# Side-chain changes in a nanobody against ParB

The target was the chromosome partitioning protein ParB from Eubacteriales, possibly a single domain of it.

Target sequence: MDKRGFTWLDASQIQPSQFYINREKLKALEEGFDPKLFEPIPVKHMGQRLVMTDGHTRACYLILEGYRSIPVIEETADLNWEAYRINVKDCQRRGVLSALDLPACIVSPKVFKERWDSYCDEVQSLVDASPSASVAASSYTPG

The site lay across several helices and adjoining loops, mixing hydrophobic side chains with charged ones and exposed backbone. The binder was a 113-residue nanobody, and both chains are numbered sequentially here, without an antibody scheme.

Starting nanobody: QVQLQESGGGLVQAGGSLRLSCAASGNTDSIRYRGWYRQAPGKEREFVAAINSVDMKFYADSVKGRFTISRDNAKNTVYLQMNSLKPEDTAVYYCASNPFRYWGQGTQVTVSS

Computed backbone of the complex, before any changes:
Amino acid sequence: MDKRGFTWLDASQIQPSQFYINREKLKALEEGFDPKLFEPIPVKHMGQRLVMTDGHTRACYLILEGYRSIPVIEETADLNWEAYRINVKDCQRRGVLSALDLPACIVSPKVFKERWDSYCDEVQSLVDASPSASVAASSYTPG
Amino acid sequence: QVQLQESGGGLVQAGGSLRLSCAASGNTDSIRYRGWYRQAPGKEREFVAAINSVDMKFYADSVKGRFTISRDNAKNTVYLQMNSLKPEDTAVYYCASNPFRYWGQGTQVTVSS
């Protein structure tokens, strides 16, 4: 794969913020894969953890292909960090503790739509009820 | 191009063990990973375990500590050792590869209480 000057980090050190991977998105990615167009995985330091802000399907693909490290780039956008903290805690409760856990998160498109969309709506509602609330994971659409 | 054949399913009492096999034939050099999925009646096909070309292994939480995936490259075969079986493990077990391009026909596992 074209390195293009990316930083490559051990997948075991990177914390997901999603716990569902859409099987059809993963299939489509594999079918259209072009290493020259591969975008690095955006990550943000949140406390003592390096958290994925996007790219869970791409990371899952690399892990299935046998990569032990994934290419990362620093997340520079000001995202809804309260929502991401909720996402990370829910990943951890489900045993999704690093990018290496993502292959076990693969679900059918039906399960993804029914469960991930509902989950994102719930998180958005919790964040909106908070005094310091901002737009939550709903700006990070599933799929 | 690639054919996957599962074997080793059957009827077993709760607490028992089974070993499933997934033999690959055809253009086996193209295989990047193999995984096990299962489907119980009325449910969606769900992930069980997978192994990739560099021997990294992945398990669903519901089977961690009870199931072990392994690979024998000389035989182009992947195994799923299922221990401490529970009635909720009852399902048709499918082998899949490249992610989901190739599927076997499935093998029934029935765990009686």
């Amino acid at each position: 794969m074209d390195k293009r000057g990316f930083t490559w980090l051990d997948a075991s050190q990177i914390q997901p913020s999603q716990f569902y991977i859409n099987r059809e998105k993963l299939k489509a990615l594999e079918e259209g894969f072009d290493p020259k167009l591969f975008e690095p995985i955006p990550v943000k330091h949140m406390g003592q953890r390096l958290v994925m802000t996007d790219g869970h399907t791409r990371a899952c693909y690399l892990i299935l292909e046998g990569y032990r490290s994934i290419p990362v780039i620093e997340e520079t956008a000001d995202l809804n960090w309260e929502a991401y903290r909720i996402n990370v805690k829910d990943c951890q409760r489900r045993g999704v503790l690093s990018a290496l856990d993502l292959p076990a998160c693969i679900v059918s498109p039906k399960v993804f739509k029914e469960r991930w969309d509902s989950y994102c709506d719930e998180v958005q509602s919790l964040v909106d009820a908070s005094p310091s609330a901002s737009v939550a994971a709903s700006s990070y659409t599933p799929g | 191009q690639v054919q996957l054949q599962e074997s080793g399913g059957g009827l077993v009492q709760a607490g028992g063990s089974l070993r499933l096999s997934c033999a690959a034939s055809g253009n086996t050099d193209s295989i990047r990973y193999r995984g096990w999925y299962r489907q119980a009646p009325g449910k969606e096909r769900e992930f069980v375990a997978a192994i990739n070309s560099v021997d990294m292994k992945f398990y669903a939480d519901s089977v961690k500590g009870r199931f072990t995936i392994s690979r024998d490259n000389a035989k182009n075969t992947v195994y799923l050792q299922m221990n401490s079986l529970k009635p909720e493990d009852t399902a048709v077990y499918y082998c899949a590869s490249n992610p989901f391009r190739y599927w076997g026909q499935g093998t029934q596992v029935t765990v009686s209480s």

Nothing here was measured; every structure and every effect on binding is a prediction.

In the starting model, CDR1 and CDR2 lay along target residues Ile63 to Arg68, where a helix runs into a loop. CDR3 met the target helix spanning Arg23 to Glu30, and the framework touched the target between Pro103 and Val111.

1. As a result of Pro99→Val and Arg101→Lys in CDR3, predicted affinity increased. Proline had rested against target Glu30 and Leu64, whereas valine lay along Leu26, Lys27 and Glu30. Lysine gave up the arginine's salt bridge to target Glu30 and found no lasting partner. A better fit of valine against the helix may have outweighed that loss, though the two effects could not be separated. Both changes were kept.

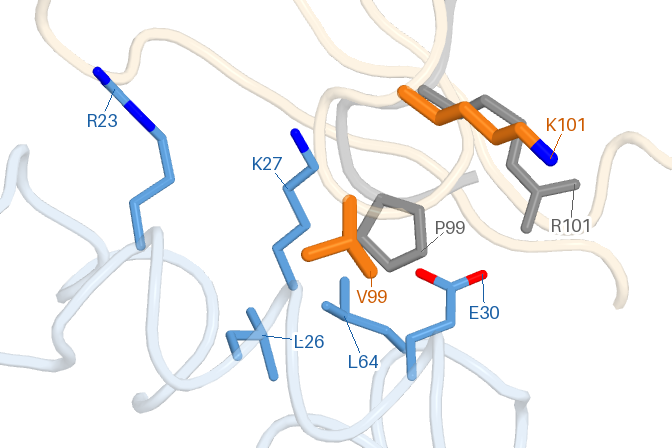
Pro99→Val and Arg101→Lys near target Leu26, Lys27, Glu30 and Leu64, with old side chains gray, new ones orange and target residues blue. Dashes in these pictures mark polar contacts in a single prediction; the text counts only contacts that most of the models share.

2. Met56→Ile in CDR2 with Phe100→Ala in CDR3: a probable impairment of binding, and a large one. Methionine had touched target Gly66 and Arg68, and phenylalanine target Arg23 and Ile106. Neither replacement held a contact, presumably because both were too short to reach. The pair was dropped.

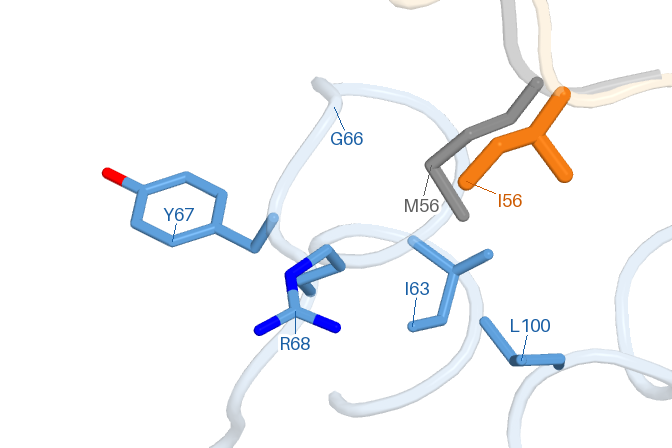
Met56→Ile beside target Gly66, Tyr67 and Arg68.

3. Val54→Ser and Met56→Leu, both in CDR2, were predicted to weaken binding greatly. Serine added a hydrogen bond to the backbone of target Gly66, while leucine kept target Arg68 but lost Gly66. Farther off, binder Glu44 lost its salt bridge to target Lys110 and its contact with Val111. These mixed shifts did not clearly explain so large a drop, and neither change was kept.

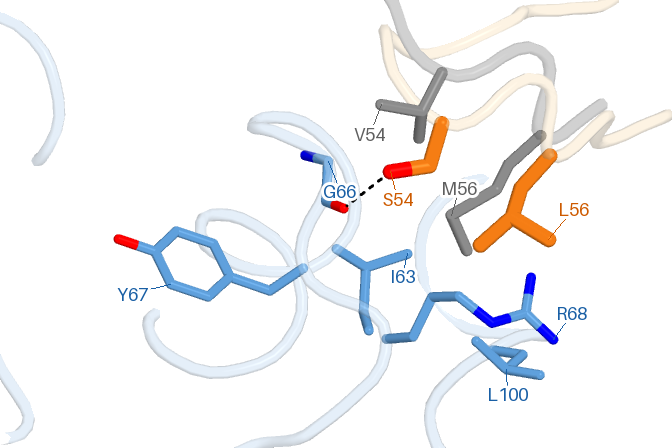
Val54→Ser and Met56→Leu beside target Ile63, Gly66 and Arg68.

4. The likely effect of Tyr33→Asn in CDR1 and Val54→Gln in CDR2 was much stronger binding in the model. Tyrosine had simply leaned on target Leu64. Asparagine preserved that contact and hydrogen-bonded to both the Leu64 backbone and target Glu65, while glutamine touched target Gly66 as valine had. A short amide suits the end of a helix, where backbone carbonyls lack partners, so the new bonds are a plausible explanation, although Gln54 may have contributed. Both changes were carried forward.

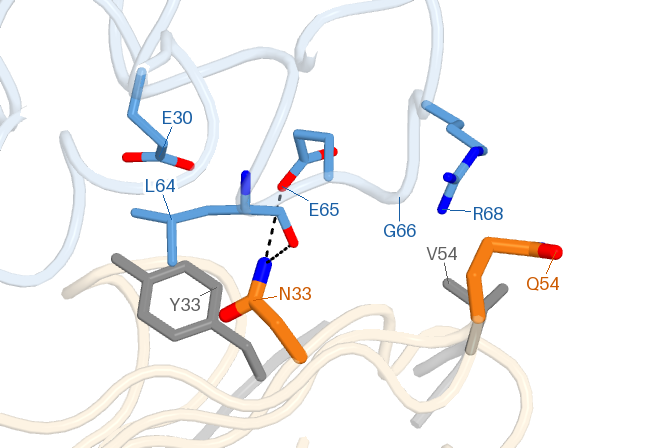
Tyr33→Asn and Val54→Gln with target Leu64, Glu65, Gly66 and Arg68.

5. With Asn52→Gln and Phe58→Ile in CDR2, computed affinity fell sharply. Asparagine had hydrogen-bonded to the backbone of target Ile63; glutamine, one methylene longer, bonded to that of Leu64 instead. Phenylalanine had spanned target Ile63 and Pro103, but isoleucine reached only Ile63. Binder Asp61 also came close to the like-charged target Asp101. Any of these could have hurt, and the variant was set aside.

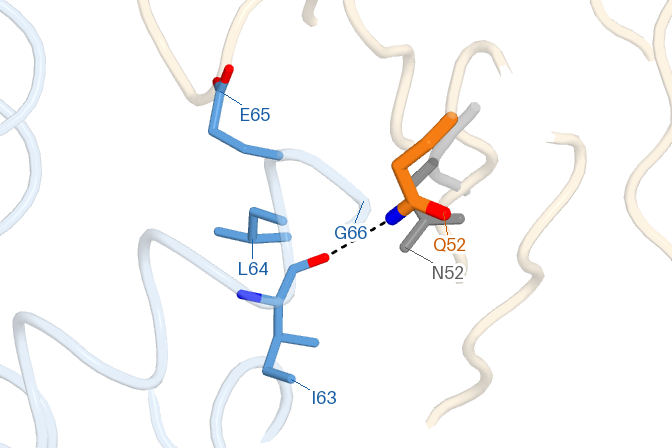
Asn52→Gln beside target Ile63, Leu64 and Gly66.

6. For Asn52→Trp in CDR2 and Phe100→Asp in CDR3, the prediction was a severe impairment. The nanobody could not be placed reliably, so only the old contacts offered clues. Tryptophan was probably too bulky for the asparagine's place against target Ile63, Leu64 and Gly66. Aspartate, despite the nearby target Arg23 and Lys27, would have put a charge beside Leu26. Both were discarded.

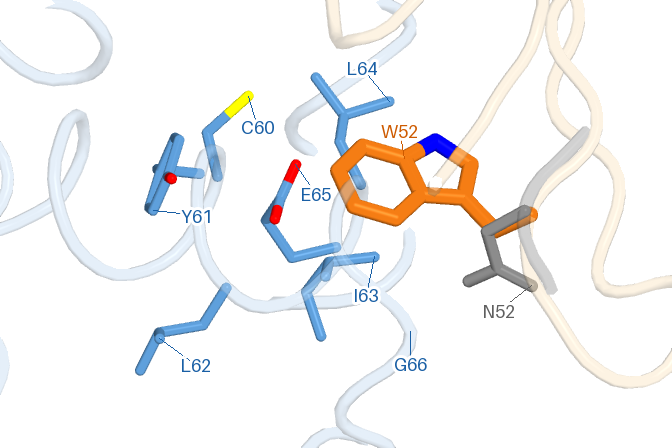
Asn52→Trp, laid onto the earlier design's pose, with target Ile63, Leu64 and Gly66.

7. Phe58→Met in CDR2 and Lys101→Pro in CDR3 weakened modelled binding greatly. Again no trustworthy arrangement emerged. Flexible methionine may have been a poor substitute for the ring between target Ile63 and Pro103. Lysine had only grazed target Glu30, so any harm from proline more likely came through the loop's shape. The best design so far remained that of trial 4.

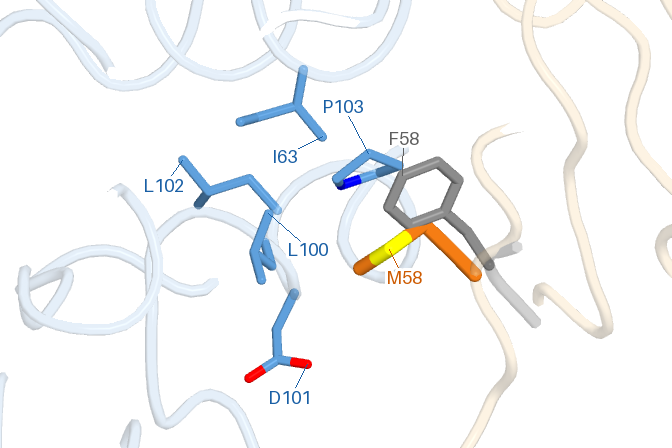
Phe58→Met among target Ile63, Leu100 and Pro103.

8. The expected effect of Asn33→Met in CDR1 and Asn52→Tyr in CDR2 was far weaker binding. The model gave no dependable complex. The two asparagines had supplied hydrogen bonds to target Ile63, Leu64 and Glu65, which a nonpolar chain and a large ring were unlikely to reproduce. Neither change was retained.

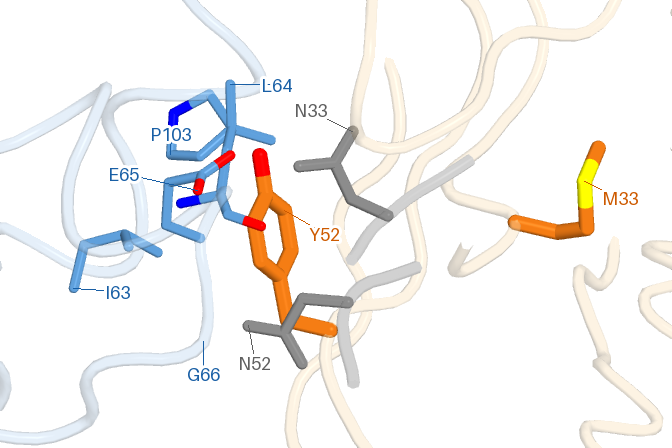
Asn33→Met and Asn52→Tyr, laid onto the earlier design's pose, with target Ile63 through Gly66.

9. Following Ser53→Arg and Tyr59→Asn in CDR2, predicted affinity decreased. Both positions were peripheral. Serine had brushed target Glu65 and Gly66, arginine brushed only Glu65, and binder position 59 hardly reached target Ala104 before or after. The contacts did not account for the loss, and the pair was dropped.

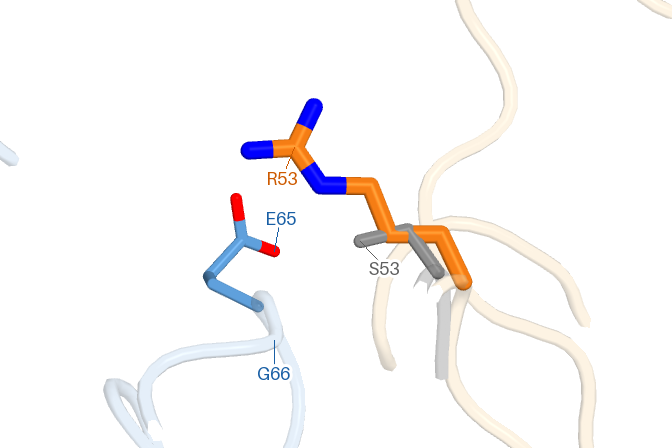
Ser53→Arg near target Glu65 and Gly66.

10. Asn33→Glu in CDR1 with Phe58→Glu in CDR2: a large predicted impairment. No binding mode could be assigned with confidence. In the previous arrangement, one new carboxylate would have faced target Glu65 and the other the hydrophobic target Ile63 and Pro103, suggesting both repulsion and a cost for burying charge. The changes were not kept.

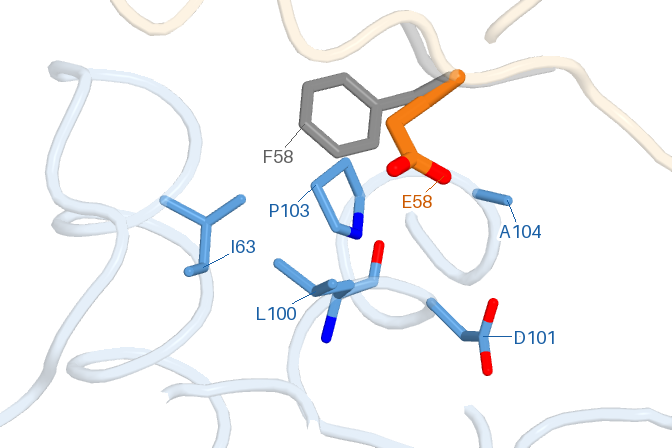
Phe58→Glu, laid onto the earlier design's pose, with target Ile63, Asp101 and Pro103.

11. Asn33→Pro in CDR1 and Val99→Leu in CDR3 were computed to weaken binding severely. Leucine touched the same target residues as valine: Leu26, Glu30, Tyr61 and Leu64. Proline, which cannot donate a hydrogen bond, lost the asparagine's hold on target Leu64 and Glu65, and binder Arg32 lost its salt bridge to that glutamate. This pointed toward CDR1 without clearing the leucine, and both were left behind.

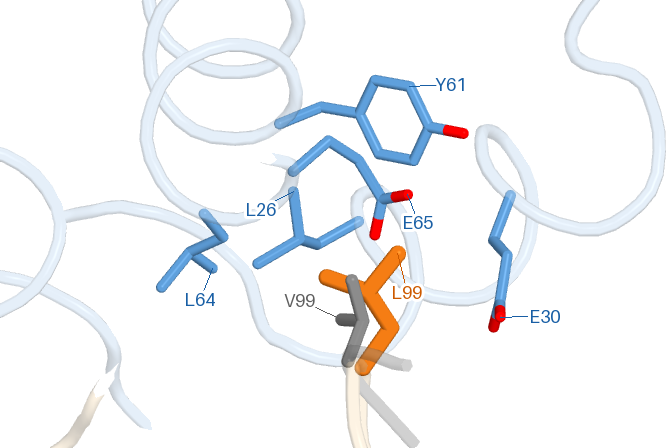
Val99→Leu among target Leu26, Glu30, Tyr61 and Leu64.

12. The predicted effect of Ser53→Val in CDR2 and Phe100→Tyr in CDR3 was weaker binding. Valine, like serine, only skimmed target Glu65 and Gly66. Tyrosine stayed against target Arg23 and Lys27 but lost Leu26, perhaps because its hydroxyl drew the ring away from that nonpolar side chain. The best design so far was unchanged.

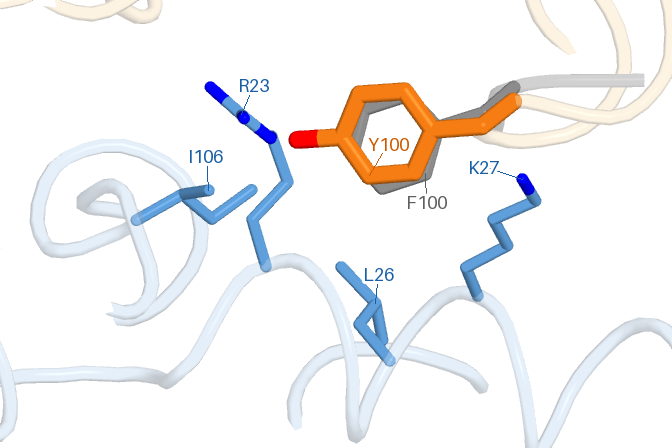
Phe100→Tyr with target Arg23, Leu26 and Lys27.

13. As a result of Ser53→Asn in CDR2 and Phe100→Met in CDR3, modelled affinity increased. Asparagine made no persistent contact, while methionine retained the ring's target partners Arg23, Leu26 and Lys27. Elsewhere, binder Tyr37 met target Arg23, and binder Glu44 and Gln54 gained hydrogen bonds to target Lys110 and Arg68, respectively. A pliable methionine may have let the interface settle, but an indirect role for Asn53 could not be excluded. Both joined the best design so far.

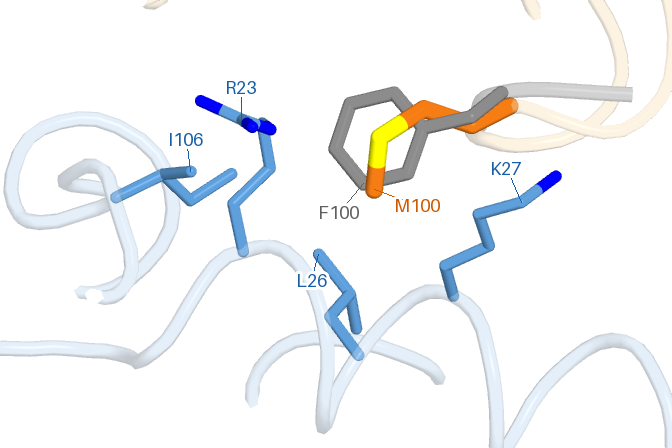
Phe100→Met with target Arg23, Leu26, Lys27 and Ile106.

14. For Asn33→Glu in CDR1 and Lys101→Tyr in CDR3, the model indicated a large impairment. The nanobody sat differently, with Glu33 forming a salt bridge to target Arg93 and Tyr101 lying against target Arg115. Their former contacts with target Leu64, Glu65 and Glu30 were gone. As in trial 10, repulsion from target Glu65 may have disfavored the original arrangement. The variant was discarded.

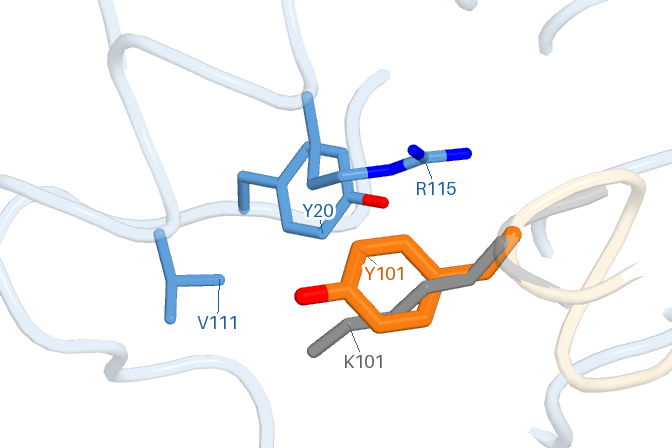
Lys101→Tyr, with the old binder laid onto the new pose, near target Tyr20, Val111 and Arg115.

15. Met56→Arg in CDR2 and Lys101→Arg in CDR3 had essentially no effect on predicted binding. Arg101 restored the salt bridge to target Glu30. Arg56 lay against target Leu100 instead of Arg68, possibly avoiding the like charge, and binder Gln54 lost its backbone hydrogen bond to Arg68. Gains and losses may have cancelled, or both may have been small. The changes were not adopted.

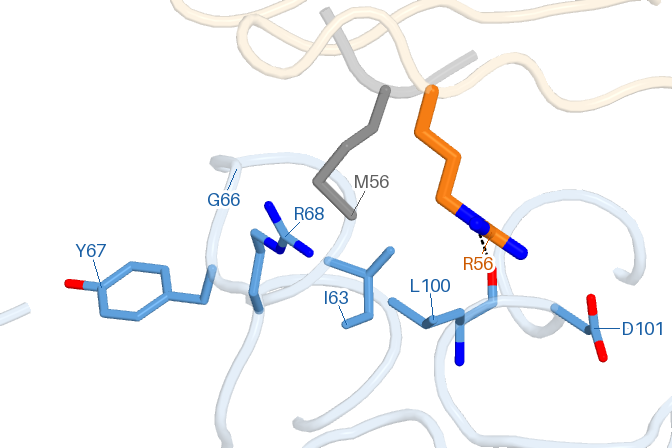
Met56→Arg with target Arg68, Leu100 and Asp101.

The best design overall came from trial 13 and was predicted to bind far better than the start, with a confidently modelled interface. It carried Tyr33→Asn, Ser53→Asn, Val54→Gln, Pro99→Val, Phe100→Met and Arg101→Lys.

Final nanobody: QVQLQESGGGLVQAGGSLRLSCAASGNTDSIRNRGWYRQAPGKEREFVAAINNQDMKFYADSVKGRFTISRDNAKNTVYLQMNSLKPEDTAVYYCASNVMKYWGQGTQVTVSS

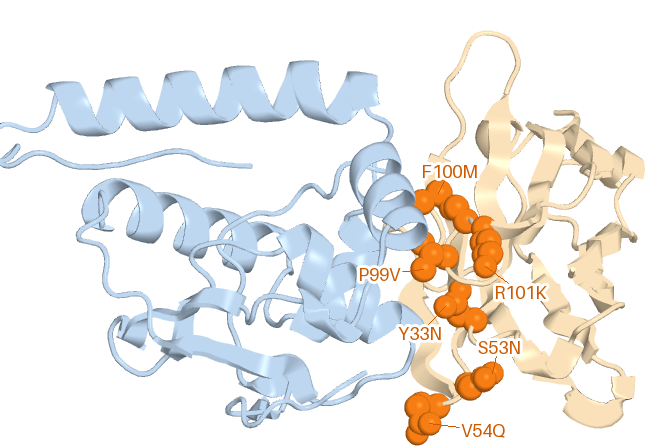
The final complex, with the target pale blue, the binder pale orange and side chains that differ from the start as orange spheres.

Because changes always came in pairs, preferences at single positions remain inferences. The predictions favor short amides at binder positions 33 and 52, hydrogen-bonding to the target's helix end at Ile63 to Glu65, with binder Arg32 pairing with that glutamate. They also favor hydrophobic side chains nearby: phenylalanine at 58 across target Ile63 and Pro103, valine at 99 against target Leu26, Tyr61 and Leu64, and methionine or phenylalanine at 100 along target Arg23 to Lys27. Binder Gln54 and Met56 cover the target loop at Gly66 and Arg68, and framework Tyr37, Glu44, Arg45 and Phe47, never varied, complete the interface. A salt bridge from binder position 101 appears optional. In the binder, the predictions argue against acidic residues at 33, 58 or 100, anything larger than asparagine at 52, branched replacements for Met56, alanine or tyrosine at 100, and proline at 33 or 101.